# Editing a minibinder against histone H1-like protein Hc1

Our target was the bacterial histone H1-like protein Hc1: MEKINEIKAMLDDMGKDLEKFYSKGQNSAGTRLRKSLNEVRKKCQEMRNEIQTIRQERKSSAPAS

Our starting minibinder was: SRATRRAIKTVANILDDIEDQMDGVIDSHEDVANGMLDLKDLAEEDGDKIPIGHRALKKLLKKLAKLVDKLQELWEEAQANMALLARLIAIRDS

Co-folded model of the target and the binder:
Amino acid sequence: MEKINEIKAMLDDMGKDLEKFYSKGQNSAGTRLRKSLNEVRKKCQEMRNEIQTIRQERKSSAPAS
Amino acid sequence: SRATRRAIKTVANILDDIEDQMDGVIDSHEDVANGMLDLKDLAEEDGDKIPIGHRALKKLLKKLAKLVDKLQELWEEAQANMALLARLIAIRDS
């Protein structure tokens, strides 16, 4: 699932910004971290929608007989 | 055959269970992400607690990574079962 790979990349970037925020006191890194966390939530909603679509396609393709 | 139709129903039920588990993992992932936002806001308001917030945020980020690993495992199981279902349907319709 392409959304899973996107979330993994966002987690890597968040790890870097977490260190910059706390070790260097960078407010801009803190702002990016907040933005990244909001994007993760958005991606989770997109994944939920995709799973629902896959379930609908599967049920439409699997006739009773 | 009757056996093929039973196998199709069984694999479809397995897929429903996997997809329910994936939905639950996504819920947990969203809850952790929201908790991280809340904790970061608290850490910014209370500068004396920044070191505590750092360790807590690192722990939550590690938990997000574990949830993503679980989601990938479930997705791979779903793909295998979708392939099996397609083969069973082809046998039924042959």

No experiment stands behind what follows; the structures and binding outcomes are all predictions.

## Lysine in place of Arg92

Lysine in place of the binder's Arg92 was predicted to be strongly unfavorable for binding. This second-helix arginine had no lasting contact with the target, yet the candidate could not be placed reliably on Hc1. The contacts offered no explanation, and the starting design remained our baseline.

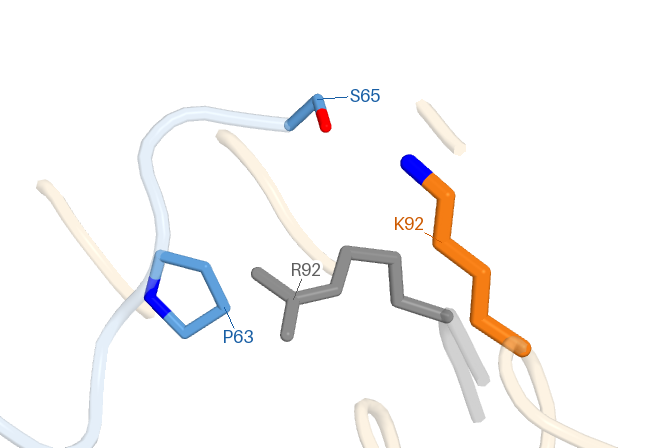
Lysine (orange) in place of Arg92 (gray), overlaid on the baseline's pose, with target Pro63 and Ser65 in blue. In every panel, a dashed line is a polar contact in that particular model; a bond that most other predictions lack is treated as absent in the text.

## Phenylalanine in place of Asp23

For phenylalanine in place of Asp23, the prediction against Hc1 was strongly favorable. The aspartate, on the binder's first helix, had formed a salt bridge with target Arg48. The ring instead lay against both Arg48 and Ile51, suggesting that covering nonpolar surface here was worth more than pairing charges. This candidate became the baseline.

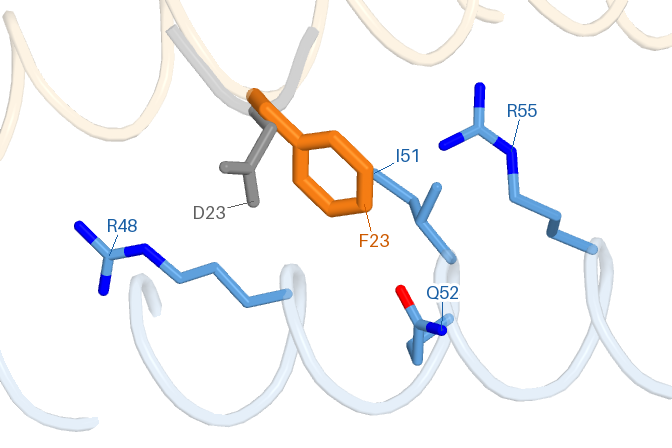
Phenylalanine in place of Asp23, with target Arg48, Ile51, Gln52 and Arg55.

## Isoleucine in place of His54

Computationally, the binder carrying isoleucine in place of His54 bound far less favorably than the baseline. The second-helix histidine had rested against target Leu18 and Tyr22 and hydrogen-bonded to target Glu19. Isoleucine touched the same residues but could not supply that bond, and the binder shifted on the target. The missing polar contact probably mattered.

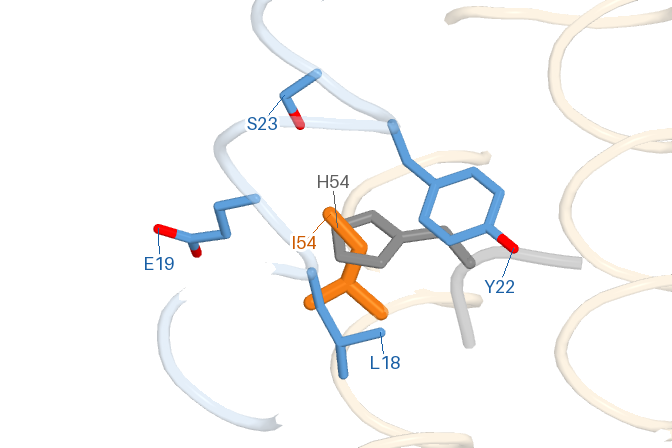
Isoleucine in place of His54, with target Leu18, Glu19 and Tyr22.

## Isoleucine in place of Gln72

With isoleucine in place of Gln72, affinity was estimated to be lower than the baseline's. This second-helix position kept its contact with target Ile4 and added target Lys8, while binder Lys49 left target Phe21. Perhaps a polar side chain better suited a spot beside a charged lysine.

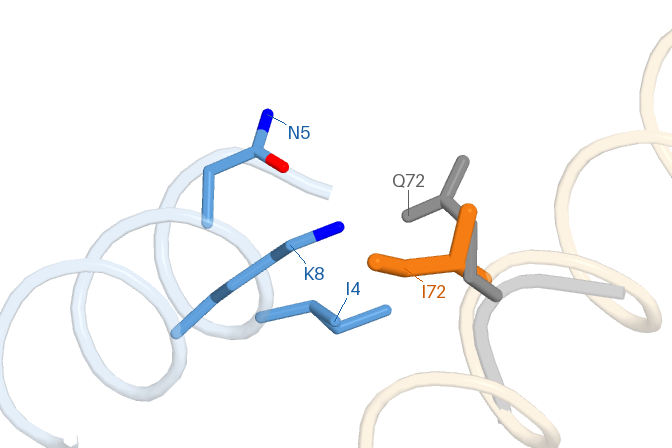
Isoleucine in place of Gln72, with target Ile4, Asn5 and Lys8.

## Lysine, isoleucine and glutamine in place of Asp16, Met22 and Leu57

Introducing lysine in place of Asp16, isoleucine in place of Met22 and glutamine in place of Leu57 brought a decline in predicted binding. Position 16 lost its salt bridges to target Arg55, Arg58 and Lys59. Position 22 still met target Ile51, and position 57 still met target Leu18 and Tyr22. Charge repulsion or a polar group on a greasy patch could have hurt, but we could not separate the edits.

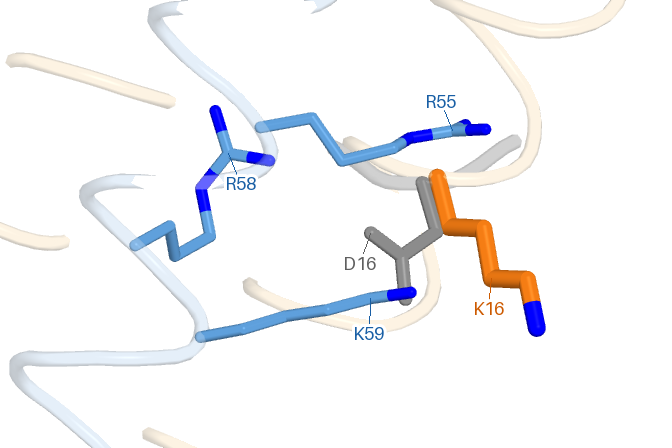
Lysine in place of Asp16, with target Arg55, Arg58 and Lys59.

## Isoleucine in place of Lys40

Isoleucine in place of Lys40 was predicted to be neutral for binding. The first-helix lysine had hydrogen-bonded to the backbone of target Gly30, but sat near the like charge of target Arg34. Isoleucine gave up bond and repulsion alike, settling against target Phe21, Leu33 and Arg34. Those effects may have cancelled, and the baseline stood.

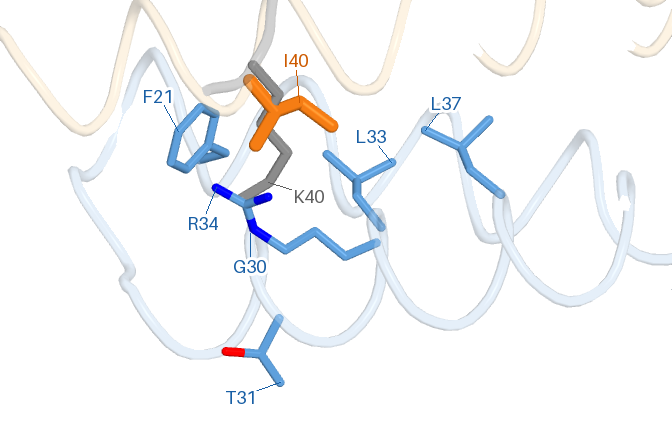
Isoleucine in place of Lys40, with target Phe21, Gly30, Leu33 and Arg34.

## Asparagine in place of Asp16

Asparagine in place of Asp16 had essentially no computed effect on binding to Hc1. The salt bridges to target Arg55, Arg58 and Lys59 disappeared, but the amide hydrogen-bonded to Arg58 and the backbone bond to Arg55 survived. Apparently a neutral polar group sufficed here. The baseline kept its aspartate.

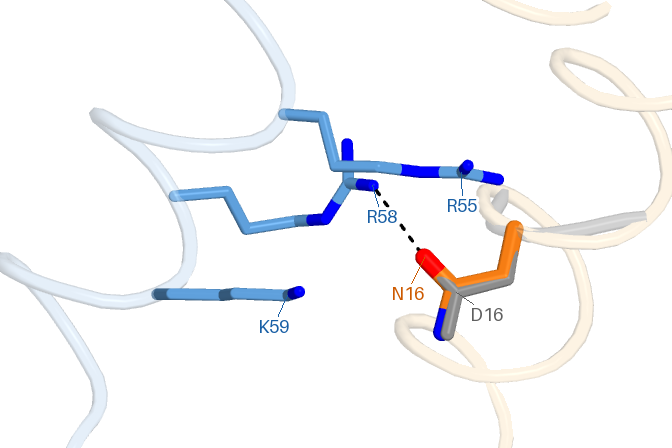
Asparagine in place of Asp16, with target Arg55, Arg58 and Lys59.

## Isoleucine, lysine and valine in place of Glu19, Leu57 and Leu61

Computationally, the binder carrying isoleucine in place of Glu19, lysine in place of Leu57 and valine in place of Leu61 bound far less favorably than the baseline. The glutamate had paired with target Arg55 and Arg58, while the leucines had covered target Met14, Leu18 and Tyr22. No dependable bound arrangement emerged, possibly because both helices were disturbed at once.

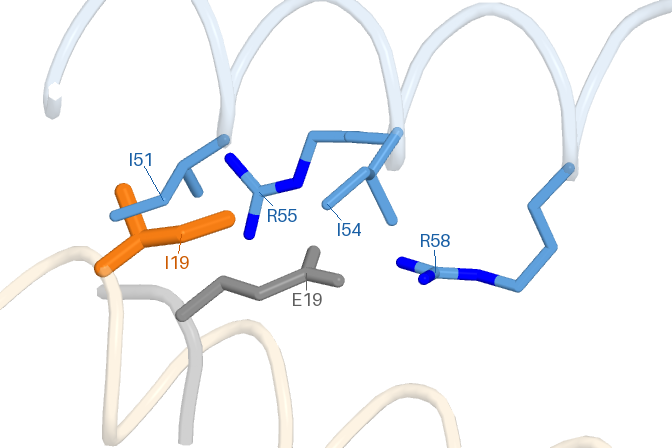
Isoleucine in place of binder Glu19, overlaid on the baseline's pose, with target Ile51, Arg55 and Arg58.

## Tyrosine in place of Leu71

The candidate with tyrosine in place of Leu71 had a lower estimated affinity than the baseline. The second-helix leucine had nestled against target Ile4 and Met47, and tyrosine reached target Ile51 as well. Farther away, binder Lys40 lost its hydrogen bond to target Gly30. The bulkier, more polar ring may have fitted this nonpolar site poorly.

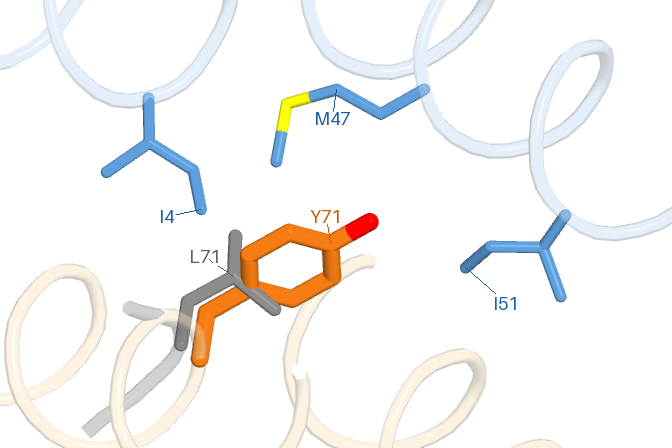
Tyrosine in place of Leu71, with target Ile4, Met47 and Ile51.

## Valine, aspartate and tryptophan in place of Glu19, Lys40 and Asp41

With valine in place of the binder's Glu19, aspartate in place of Lys40 and tryptophan in place of Asp41, what we got was a decline in modelled binding. Valine forfeited the salt bridges to target Arg55 and Arg58, and the new aspartate found no stable partner. Tryptophan lay across target Gly30, Leu33 and Arg34, but that arginine lost its charge pairing with binder positions 41 and 44. Lost salt bridges were a plausible cause, though no single edit could be blamed.

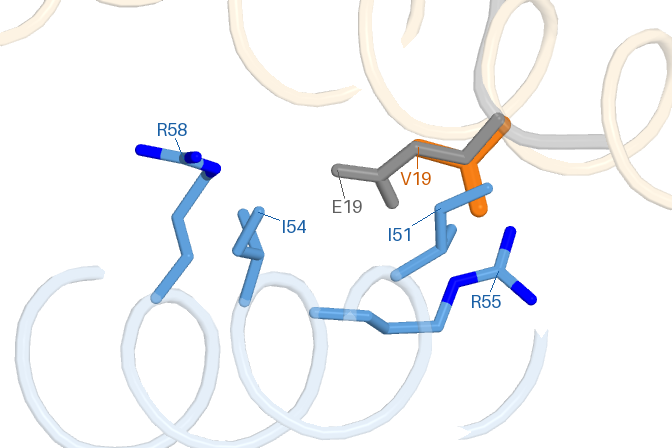
Valine in place of binder Glu19, with target Ile51, Arg55 and Arg58.

## Leucine in place of Phe23

Leucine in place of Phe23 was neutral for predicted binding. Like the ring, it leaned on target Arg48 and Ile51, so this site seemed to reward hydrophobic bulk, aromatic or not. Phenylalanine stayed in the baseline.

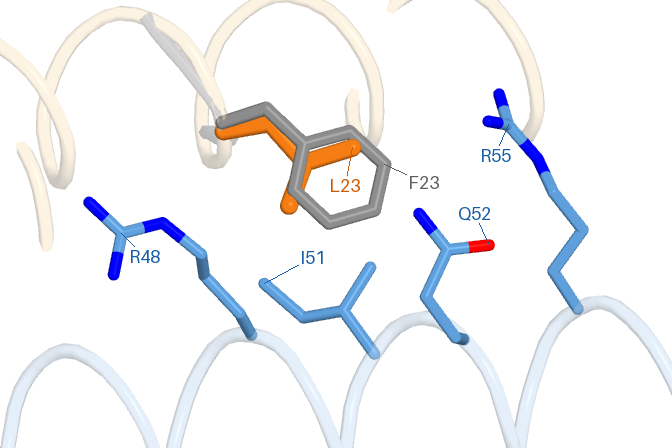
Leucine in place of Phe23, with target Arg48 and Ile51.

## Valine in place of Met82

For valine in place of Met82, the prediction against Hc1 was unfavorable. The second-helix methionine had only grazed target Ile54, and valine made no persistent contact. So small a difference explained little, although valine's reluctance to form helices may have contributed.

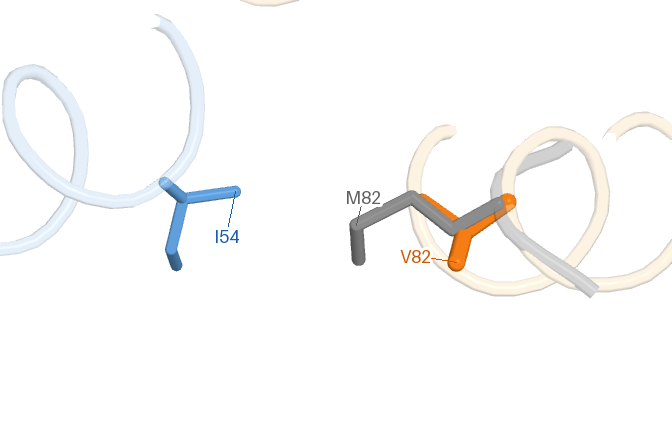
Valine in place of Met82, with target Ile54.

## Aspartate in place of Val68

Computationally, the binder carrying aspartate in place of Val68 bound comparably to the baseline. The second-helix valine had touched target Ile4, Ile7 and Lys8, and aspartate still touched the isoleucines. The nearby positive lysine perhaps made an acid tolerable, though no salt bridge appeared. The edit was not kept.

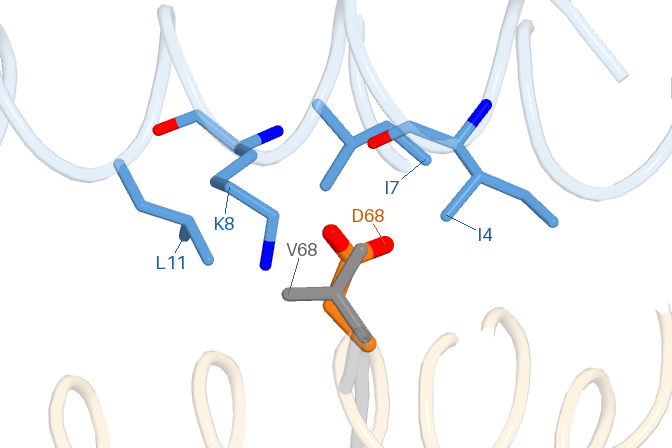
Aspartate in place of Val68, with target Ile4, Ile7 and Lys8.

## Methionine in place of His29

With methionine in place of His29, affinity was estimated to be higher than the baseline's. The first-helix histidine had contacted target Cys44. Methionine held that contact and extended to target Ile7, while binder Leu64 picked up target Val40. A flexible, nonpolar chain probably suited these hydrophobic neighbors better. This candidate became the baseline.

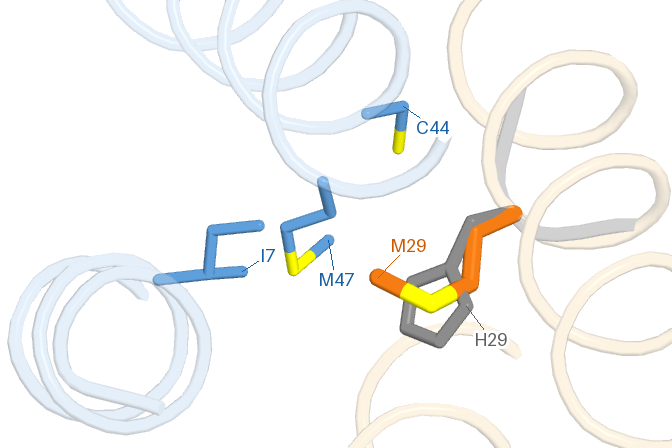
Methionine in place of His29, with target Ile7, Cys44 and Met47.

## Isoleucine in place of Lys40, alanines in place of Gly53 and Leu57

Introducing isoleucine in place of Lys40, with alanines in place of Gly53 and Leu57, brought an improvement in predicted binding. Isoleucine again removed a positive charge near target Arg34 and reached target Phe21, and now the binder's backbone at positions 39 and 40 hydrogen-bonded to target Tyr22. Binder Ala53 only brushed that tyrosine, as glycine had, and Ala57 retained contact with target Leu18 and Tyr22.

Recall that the isoleucine alone had been neutral on an earlier baseline. A smaller residue at 57 may have made room for the tyrosine, and alanine at 53 may have steadied the second helix, but the credit belonged to the combination. All three edits entered the baseline.

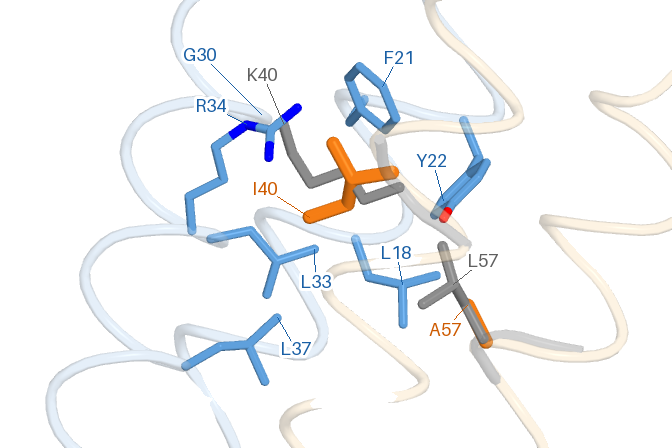
Isoleucine in place of Lys40 and alanine in place of Leu57, with target Leu18, Phe21, Tyr22, Leu33 and Arg34.

## Lysine in place of His54

Lysine in place of His54 was predicted to be neutral for binding. It stayed against target Tyr22, exchanged the hydrogen bond to target Glu19 for a salt bridge, and hydrogen-bonded to target Ser23. Set beside the isoleucine result at this position, that suggested the target's glutamate needed a polar partner. Histidine was retained.

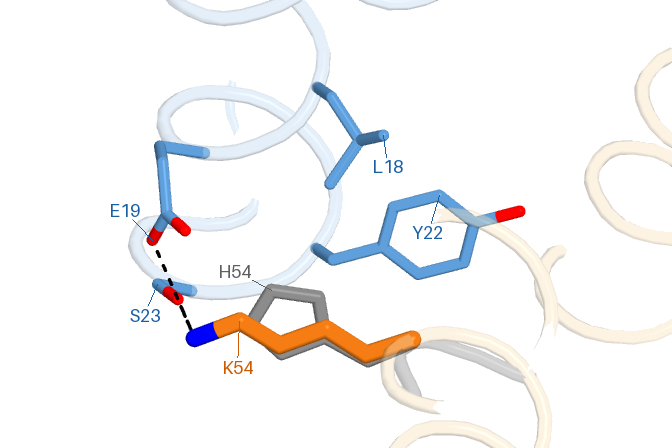
Lysine in place of His54, with target Glu19, Tyr22 and Ser23.

## What the predictions favored

The best design carried Phe23, Met29, Ile40, Ala53 and Ala57, and was predicted to bind far better than the start: SRATRRAIKTVANILDDIEDQMFGVIDSMEDVANGMLDLIDLAEEDGDKIPIAHRAAKKLLKKLAKLVDKLQELWEEAQANMALLARLIAIRDS

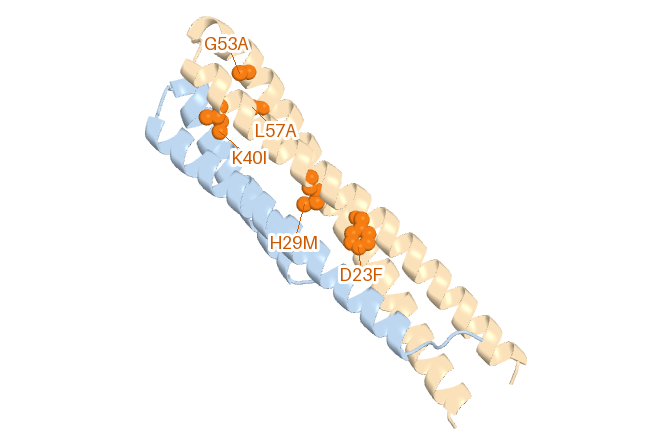
The final complex, with Hc1 pale blue, the binder pale orange and side chains that differ from the start as orange spheres.

So what did Hc1 want? On the binder's first helix, the predictions favored phenylalanine or leucine at 23, against target Arg48 and Ile51, and methionine at 29, against target Ile7 and Cys44. Around them, binder acids at 16, 19, 20, 27, 30, 41 and 44 paired with target arginines, although asparagine served equally at 16.

On the second helix, they favored histidine or lysine at 54, facing target Glu19, along with leucine at 71 and glutamine at 72. Near target Tyr22, they favored the binder's Ile40, Ala53 and Ala57 as a set.

They disfavored isoleucine at 54 or 72, tyrosine at 71, valine at 82 and, for unexplained reasons, lysine at 92. Lysine at 16, nonpolar residues at 19 and polar residues at 57 also deserved caution, though these appeared only alongside other edits.